# Tuning a minibinder against a fungal AA1-like protein

The target, an AA1-like domain-containing protein from Pleosporomycetidae (possibly just one domain of it): MLFATLSTIFLSALALTSPTPNIHPRQAYNITFTVTNFTAFMADPYIEGTQSNLSFHVVDPRPKYYTEVDCVIPPTYFSLYAITALYEYCGNHSLNFMFLFEDGEVSISRGWTDDAGNSFTASGSLNPYWNENGPSANVTVTPTGKLYTRKSAWMFPVNRLQKNG

The starting design, a 67-residue minibinder: MSEEERERWARLIAEDAAEFYRRIVADIPDDDDEEKERIARKFIDAILEHSPMGELSVRFFEEFLRQ

Folding the sequences together gives this model.
Amino acid sequence: MLFATLSTIFLSALALTSPTPNIHPRQAYNITFTVTNFTAFMADPYIEGTQSNLSFHVVDPRPKYYTEVDCVIPPTYFSLYAITALYEYCGNHSLNFMFLFEDGEVSISRGWTDDAGNSFTASGSLNPYWNENGPSANVTVTPTGKLYTRKSAWMFPVNRLQKNG
Amino acid sequence: MSEEERERWARLIAEDAAEFYRRIVADIPDDDDEEKERIARKFIDAILEHSPMGELSVRFFEEFLRQ
Repeated sequence: MLFATLSTIFLSALALTSPTPNIHPRQAYNITFTVTNFTAFMADPYIEGTQSNLSFHVVDPRPKYYTEVDCVIPPTYFSLYAITALYEYCGNHSLNFMFLFEDGEVSISRGWTDDAGNSFTASGSLNPYWNENGPSANVTVTPTGKLYTRKSAWMFPVNRLQKNG
Repeated sequence: MSEEERERWARLIAEDAAEFYRRIVADIPDDDDEEKERIARKFIDAILEHSPMGELSVRFFEEFLRQ
């Protein structure tokens, strides 16, 4: 069981201040990470010679904390499930991407420090629905593994925010 | 799959796992053996759970860590 906290708080309901861009943003409620060019090849672990790999581009578009980075796991015989849980493969140490297909969860976490020196970590988690082949999600079964792709931008609204100082 | 092929593949899996392990522990103080051991156990568990030559790959993984 991953986390009951993934469903606790999110900010989609502040629409009453729409269309006003001057709504007072709460830290957890106005953050969305955007993933593009997502591809993951999950090699069949019982077929020698085929390697897994993963890559995507991710953006935190907030002007004050803007970042964009390519996250890449180069071809490997080791498990993508293990690597995404254990290894920082993005070029920005403040960004983590966790890939849990069997539990139906994919998440992105990002940290930053504000002007007062307070540290925050925001996380956005989604069910990718790969097993249903949604209009933006594709699974291609091959003799040596499964290729997971998305045709369009993949939005990760933050649903958990932690403050460490 | 022959025994030689199984051993070669188990070694490839273990070598890749060891490379990722070493990159992670490079940021851990050299004298924090408890934390390095904790992370190594996580890698061993992952090899056993996700790799087809689990026990053989763990033996090679432990060998690579001693290098």

The site combined two loop stretches of the target, Pro45 to Thr50 and Thr76 to Ser79, with a neighboring, largely helical patch that included Tyr81, Ala82, Ile83 and Leu86. The binder faced it with helix 1, helix 2 and a loop just beyond them.

All structures and binding effects described here came from computation, not experiment. At each step, a script altered the best design so far, called the current lead, and the variant was compared with that lead.

## Step 1: D16N

D16N, in helix 1, was predicted to impair binding severely. The binder's Asp16 had hydrogen-bonded to target Thr76 and to the backbone of target Tyr77. Asparagine has almost the same shape, but it loses the charge and replaces one accepting oxygen with a donating NH2 group. The variant could not be placed reliably on the target, so any role for that chemistry remained an inference.

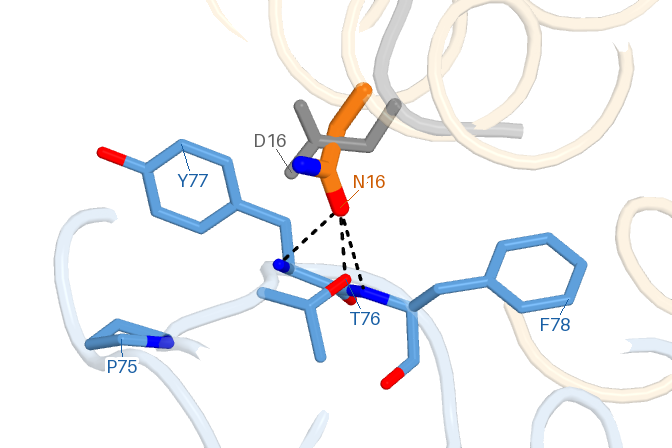
D16N near target Pro75, Thr76, Tyr77 and Phe78, with the old side chain in gray, the new one in orange and target residues in blue. Dashes in these pictures mark polar contacts in a single prediction; the text counts only contacts that most of the models share.

## Step 2: A17P

A17P, one position along, was computed to be highly unfavorable. The binder's Ala17 had rested against target Phe78, and with proline no dependable binding arrangement emerged. Proline lacks the backbone NH that a helix needs, so it may have distorted helix 1 where it met the target.

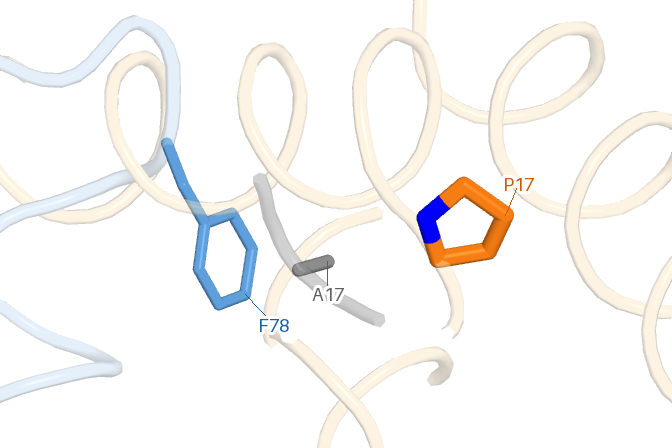
A17P beside target Phe78, with the variant superimposed on the earlier design's pose.

## Step 3: E5Q

E5Q, near the start of helix 1, was predicted to improve binding. The binder's Glu5 had sat close to target Glu48, putting two negative charges together. Neutral glutamine made only glancing contact there, so the benefit probably came from relieving repulsion. This variant became the current lead.

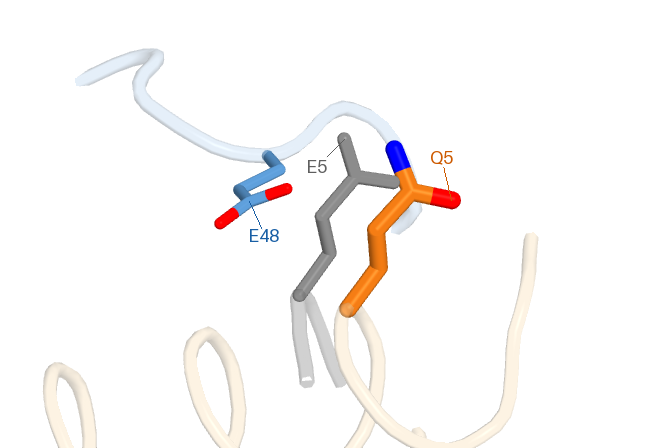
E5Q next to target Glu48.

## Step 4: A17I

With A17I, the design was expected to be a much weaker binder. Isoleucine still touched target Phe78, as alanine had, but the binder's Ile13 lost its contact with target Tyr77. A bulky, branched side chain may have left too little room for the helix to settle against this loop, and the lead kept its alanine.

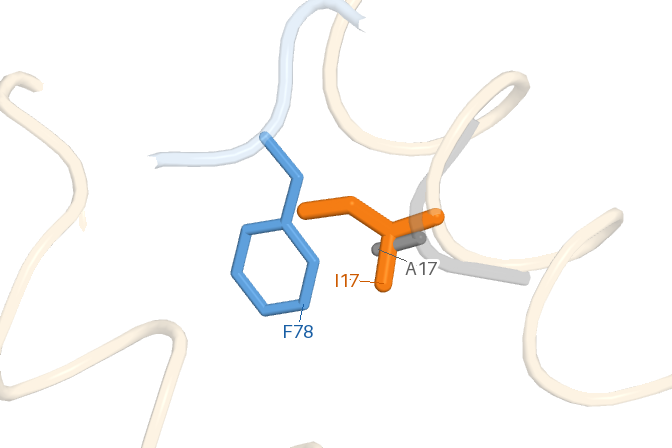
A17I alongside target Phe78.

## Step 5: F20L

F20L, further along helix 1, was inferior by the score. In the lead, the binder's Phe20 lay against target Thr76, Phe78 and Ile83. Leucine kept only Ile83 of these and picked up target Tyr89 as the binder shifted position. Being hydrophobic was apparently not enough where a broad, flat ring had spanned several residues.

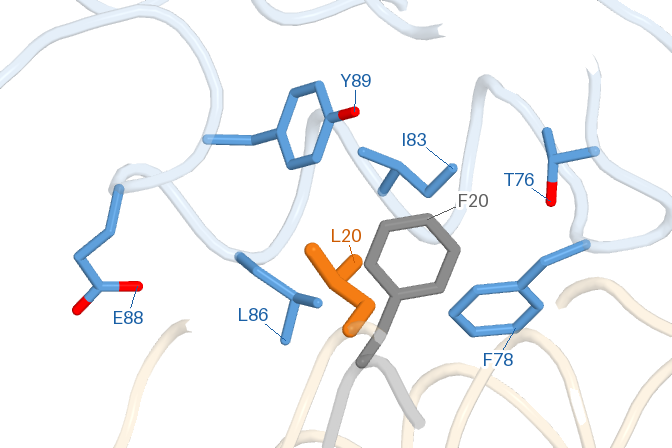
F20L among target Thr76, Phe78, Ile83, Leu86, Glu88 and Tyr89.

## Step 6: F20Q

A polar change at the same position, F20Q, was also computed to be unfavorable. Glutamine touched target Ile83 and hydrogen-bonded to target Tyr87, but gave up the ring's contacts with Thr76 and Phe78. Target Glu88 gained a salt bridge with binder Arg38, along with a like-charged neighbor in binder Glu35. Meanwhile, binder Trp9 lost a hydrogen bond to the target's Pro45 backbone, and binder His50 came away from target Tyr81. The new polar contacts seemingly could not replace the lost packing.

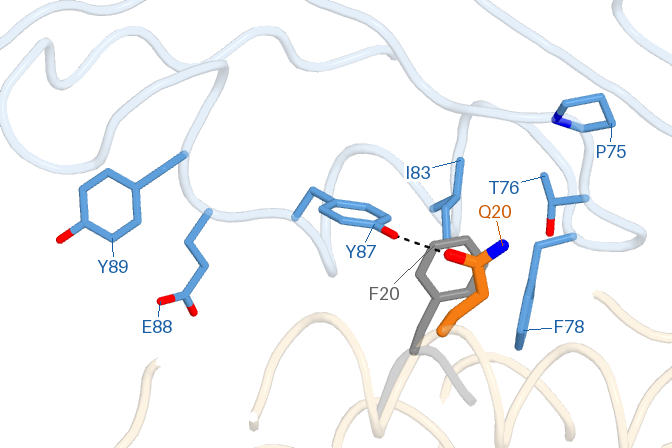
F20Q with target Pro75, Thr76, Phe78, Ile83, Tyr87, Glu88 and Tyr89.

## Step 7: E49R

E49R, in helix 2, was predicted to impair binding. The binder's Glu49 had been near the like-charged target Glu102, but arginine formed no salt bridge there, or any lasting contact with the target. Elsewhere, binder Phe20 gained a contact with target Ile73. These contacts did not explain the decline, and Glu49 stayed.

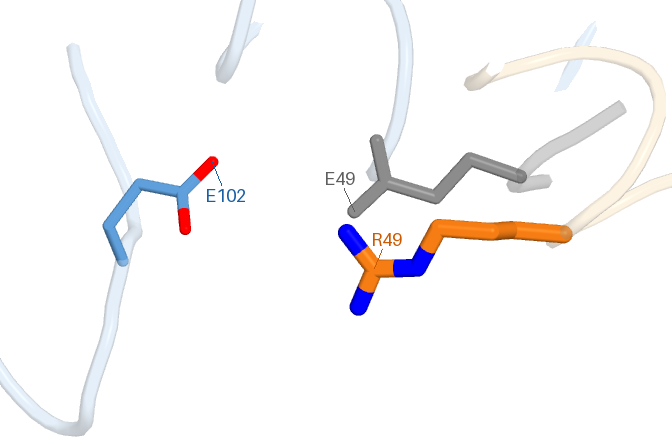
E49R near target Glu102.

## Step 8: D16A/F20K

The helix 1 pair D16A/F20K was far inferior by the score. Alanine could not make the binder's Asp16 hydrogen bonds to target Thr76 and Tyr77, while lysine put a charge where binder Phe20 had met target Thr76, Phe78 and Ile83. The modelled complex was too uncertain to interpret, and the damage could not be divided between the two changes.

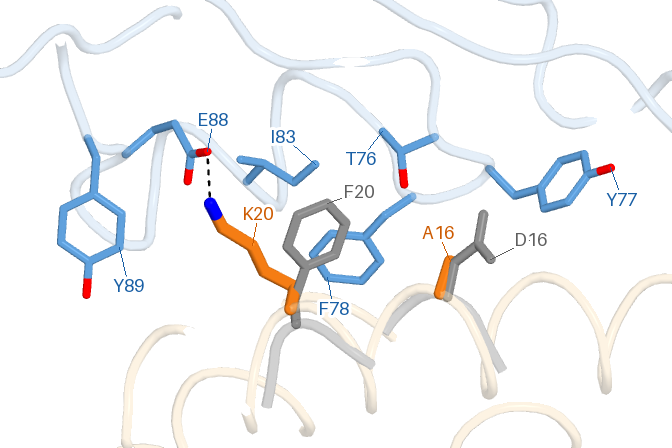
D16A/F20K with target Thr76, Tyr77, Phe78, Ile83, Glu88 and Tyr89.

## Step 9: W9Y/I13M

W9Y/I13M, also in helix 1, gave what was expected to be a weaker binder. The binder's Trp9 had touched target Ile47, Glu48, Gly49 and Tyr77, and hydrogen-bonded to the backbone of Pro45. Tyrosine lay against target Pro45 through Glu48 and Tyr77, but lacked that bond and the Gly49 contact. Methionine met target Tyr77 just as binder Ile13 had. The missing hydrogen bond was a plausible cost, although neither change was tested alone.

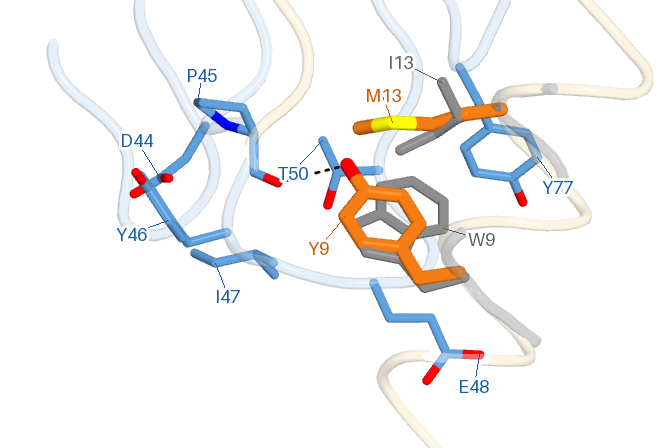
W9Y/I13M near target Asp44, Pro45, Tyr46, Ile47, Glu48, Thr50 and Tyr77.

## Step 10: R23M/I24M

R23M/I24M, toward the end of helix 1, was computed to be favorable. In the current lead, the binder's Arg23 had no persistent partner on the target, and its Ile24 only grazed target Leu86. Afterward, Met23 lay against target Tyr87, and Met24 reached both Leu86 and Tyr87, though binder Ile13 lost contact with target Tyr77. Long, flexible, nonpolar side chains probably suited this hydrophobic patch. The credit belonged to the pair, and both were carried forward.

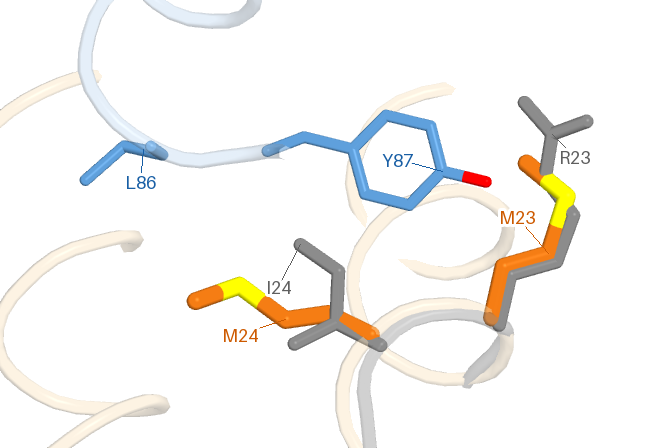
R23M/I24M beside target Leu86 and Tyr87, with the old binder superimposed on the new pose.

## Step 11: I13L

Binding was predicted to be sharply impaired by I13L in helix 1. The binder's Ile13 had only brushed target Tyr77 and Phe78. Leucine pressed more fully against Phe78, but the binder moved. Its Trp9, Phe43 and Ala46 lost contact with target Ile47, Phe78 and Ala82, respectively, despite gains that included a salt bridge from binder Lys42 to target Glu88. Side-chain shape here may have influenced how both helices sat.

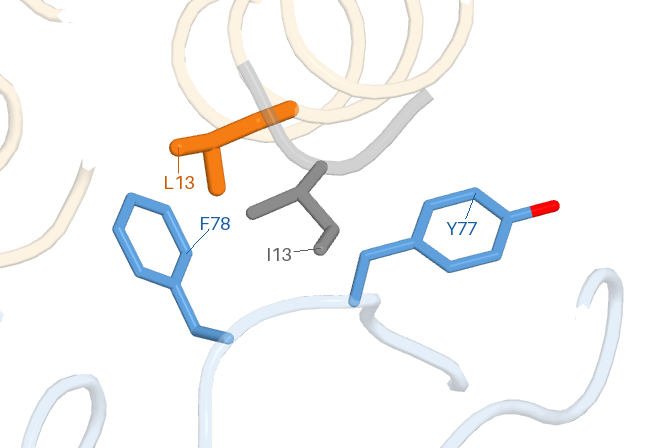
I13L near target Tyr77 and Phe78.

## Step 12: D16N

Tried on the methionine-bearing lead, D16N was far inferior by the score. Asparagine kept aspartate's hydrogen bonds to target Thr76 and the Tyr77 backbone, and added one to the backbone of target Pro75. However, the binder shifted, and while its Ala46 gained target Phe78, helix 2 lost contacts with target Ser79, Tyr81 and Ala82. Aspartate's contribution may therefore have been to hold the binder in a particular orientation.

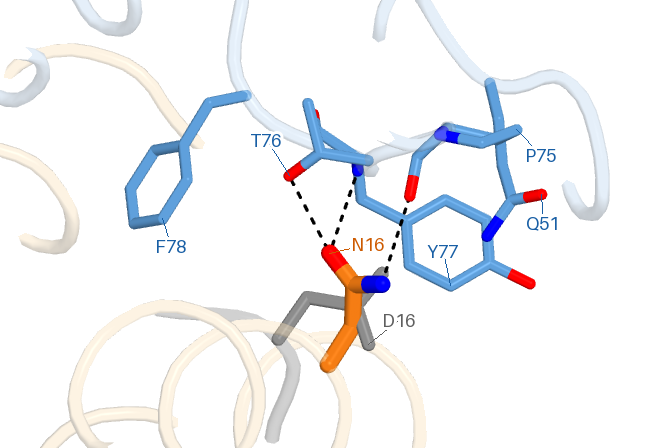
D16N with target Gln51, Pro75, Thr76, Tyr77 and Phe78.

## Step 13: W9L/F43N

W9L/F43N, with one change in each helix, was computed to be unfavorable. Leucine traded the binder's Trp9 contacts with target Ile47 and Glu48 for contacts with Tyr46 and Tyr77. Asparagine scarcely reached target Phe78 and Leu86, which binder Phe43 had covered, and binder Phe20 lost target Thr76. Removing two aromatic rings probably weakened the packing, but their separate contributions were unknown.

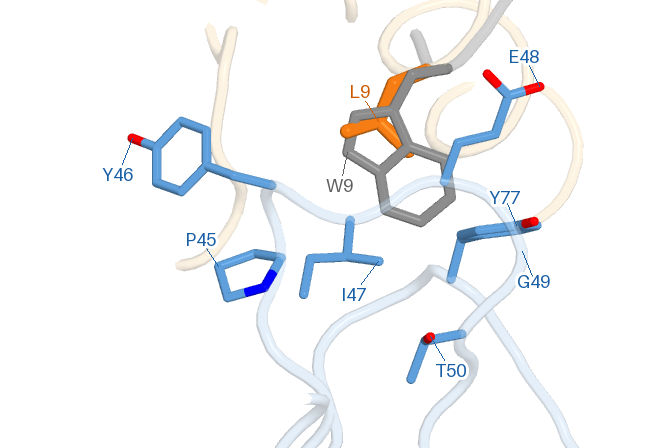
The W9L change near target Pro45, Tyr46, Ile47, Glu48, Gly49, Thr50 and Tyr77.

## Step 14: H50F

H50F, at the end of helix 2, produced what was expected to be a stronger binder. The binder's His50 had touched target Ser79, Tyr81 and Ala82. Phenylalanine preserved these contacts and extended to target Phe101. A larger, nonpolar ring seemed a better match for this aromatic corner, and the variant took over as the current lead.

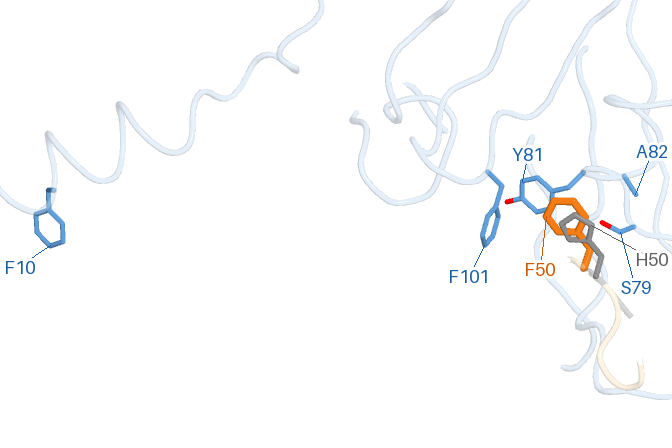
H50F among target Phe10, Ser79, Tyr81, Ala82 and Phe101.

## Step 15: Q5I/F20L

Q5I/F20L, in helix 1, was predicted to impair binding greatly. In this lead, the binder's Gln5 hydrogen-bonded to target Glu48, which isoleucine's side chain cannot do, and its Phe20 lay against target Thr76, Ile83 and Tyr87. The variant yielded no trustworthy placement. F20L had been unfavorable alone in an earlier lead, but the share due to Q5I could not be isolated.

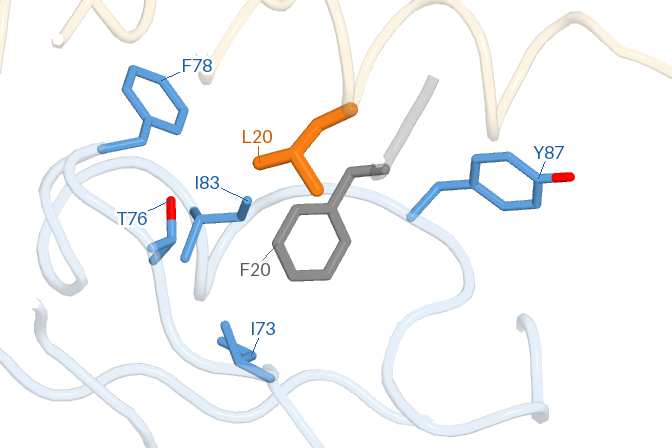
The F20L change with target Ile73, Thr76, Phe78, Ile83 and Tyr87.

## Step 16: P52H

P52H, in the loop after helix 2, was computed to be strongly unfavorable. The binder's Pro52 had nestled against target Pro45 and Tyr46, whereas histidine kept only Tyr46. Binder Trp9, Ala46 and Phe50 also lost contact with target Gly49, Ala82 and Ser79, respectively. Proline's compact, rigid ring may have both fitted the target and steadied the binder's loop.

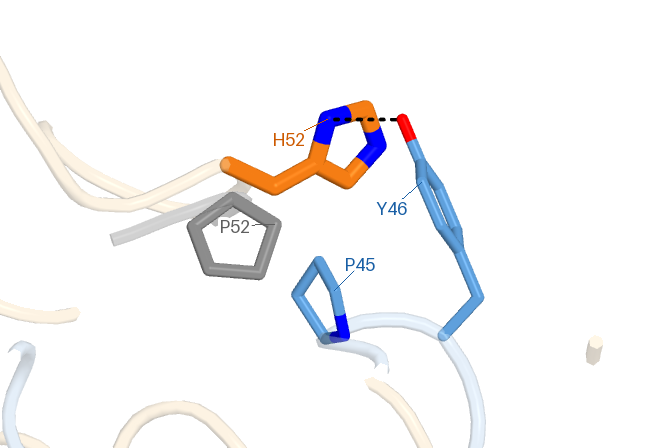
P52H beside target Pro45 and Tyr46.

## Step 17: D16N

With Phe50 in place, D16N was expected to make a far weaker binder. Asparagine retained the hydrogen bonds to target Thr76 and the Tyr77 backbone. Binder Arg38 and Lys42 gained salt bridges to target Glu88, yet binder Ala46 lost target Ala82 and binder Phe50 lost target Ser79. As in step 12, the local bonds survived while helix 2 packing suffered, suggesting that aspartate's charge or precise bonding geometry mattered.

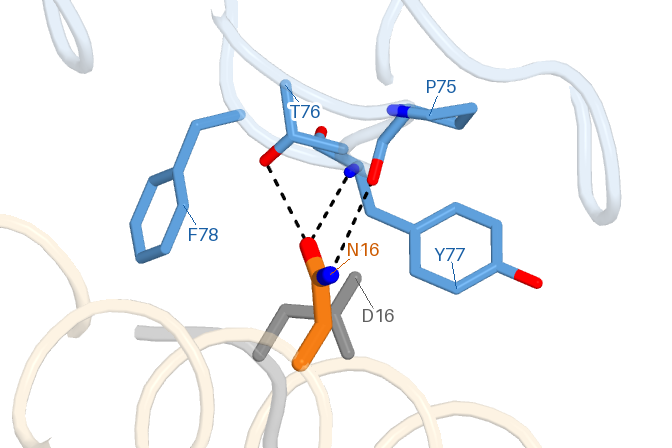
D16N near target Pro75, Thr76, Tyr77 and Phe78.

## Step 18: L12A

The helix 1 change L12A was far inferior by the score. Alanine still touched target Tyr77, as the binder's Leu12 had, but offered much less nonpolar surface. Binder Phe20 also lost target Tyr87, and binder Ala46 lost target Ala82. Leucine's bulk may have helped brace the whole interface, and the lead kept it.

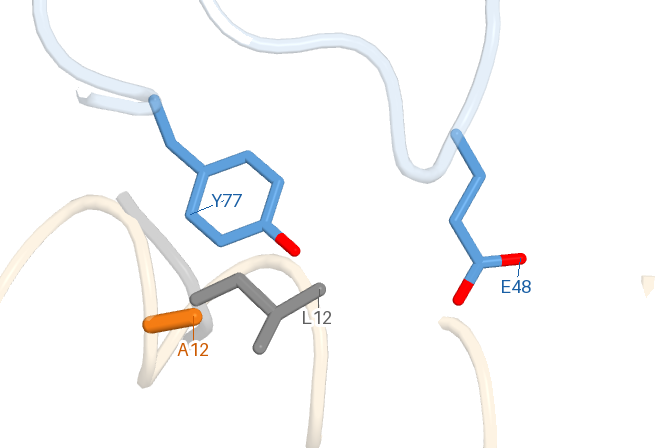
L12A near target Glu48 and Tyr77.

## The final design

The best design overall was the lead from step 14, carrying E5Q/R23M/I24M/H50F. It was predicted to bind far better than the starting design, and its interface was modelled with confidence.

Its sequence: MSEEQRERWARLIAEDAAEFYRMMVADIPDDDDEEKERIARKFIDAILEFSPMGELSVRFFEEFLRQ

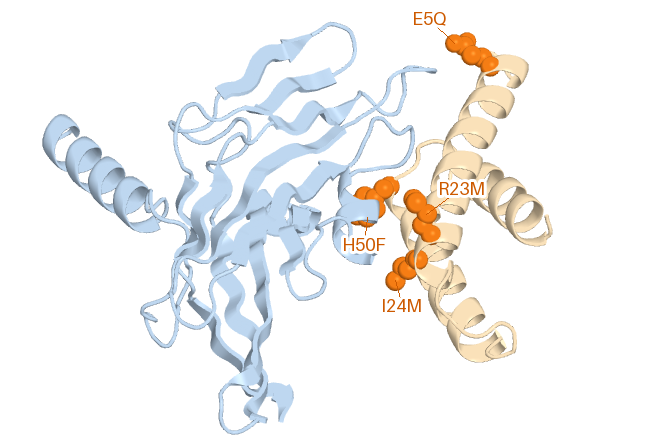
The whole final complex, with the target in pale blue, the binder in pale orange and side chains that differ from the start as orange spheres.

## What this target wants from a binder

The predictions favored a closely fitted center around target Thr76, Tyr77 and Phe78. On the binder, that meant aspartate at 16 for hydrogen bonding, a small alanine at 17, leucine at 12, isoleucine at 13 and a phenylalanine ring at 20. Binder Phe43 and Ile47 also covered target Phe78, though neither was tested alone.

Toward the edges, the models preferred neutral glutamine at binder position 5 beside target Glu48, with the binder's Arg8 salt bridge retained. Binder Trp9 and Pro52 held the target loop that begins at Pro45. The methionine pair at binder positions 23 and 24 suited target Tyr87 and Leu86, and phenylalanine at 50 suited target Tyr81 and Phe101.

The predictions argued against asparagine at binder position 16, proline or bulk at 17, trimming Leu12, and replacing Phe20 or Pro52. Even the conservative I13L was costly, and reversing the charge of binder Glu49 was unfavorable despite its like-charged neighbor. New salt bridges to target Glu88 appeared only in designs that fared worse. The favored changes instead eased a charge clash or extended nonpolar contact at the margins while leaving the central residues in place.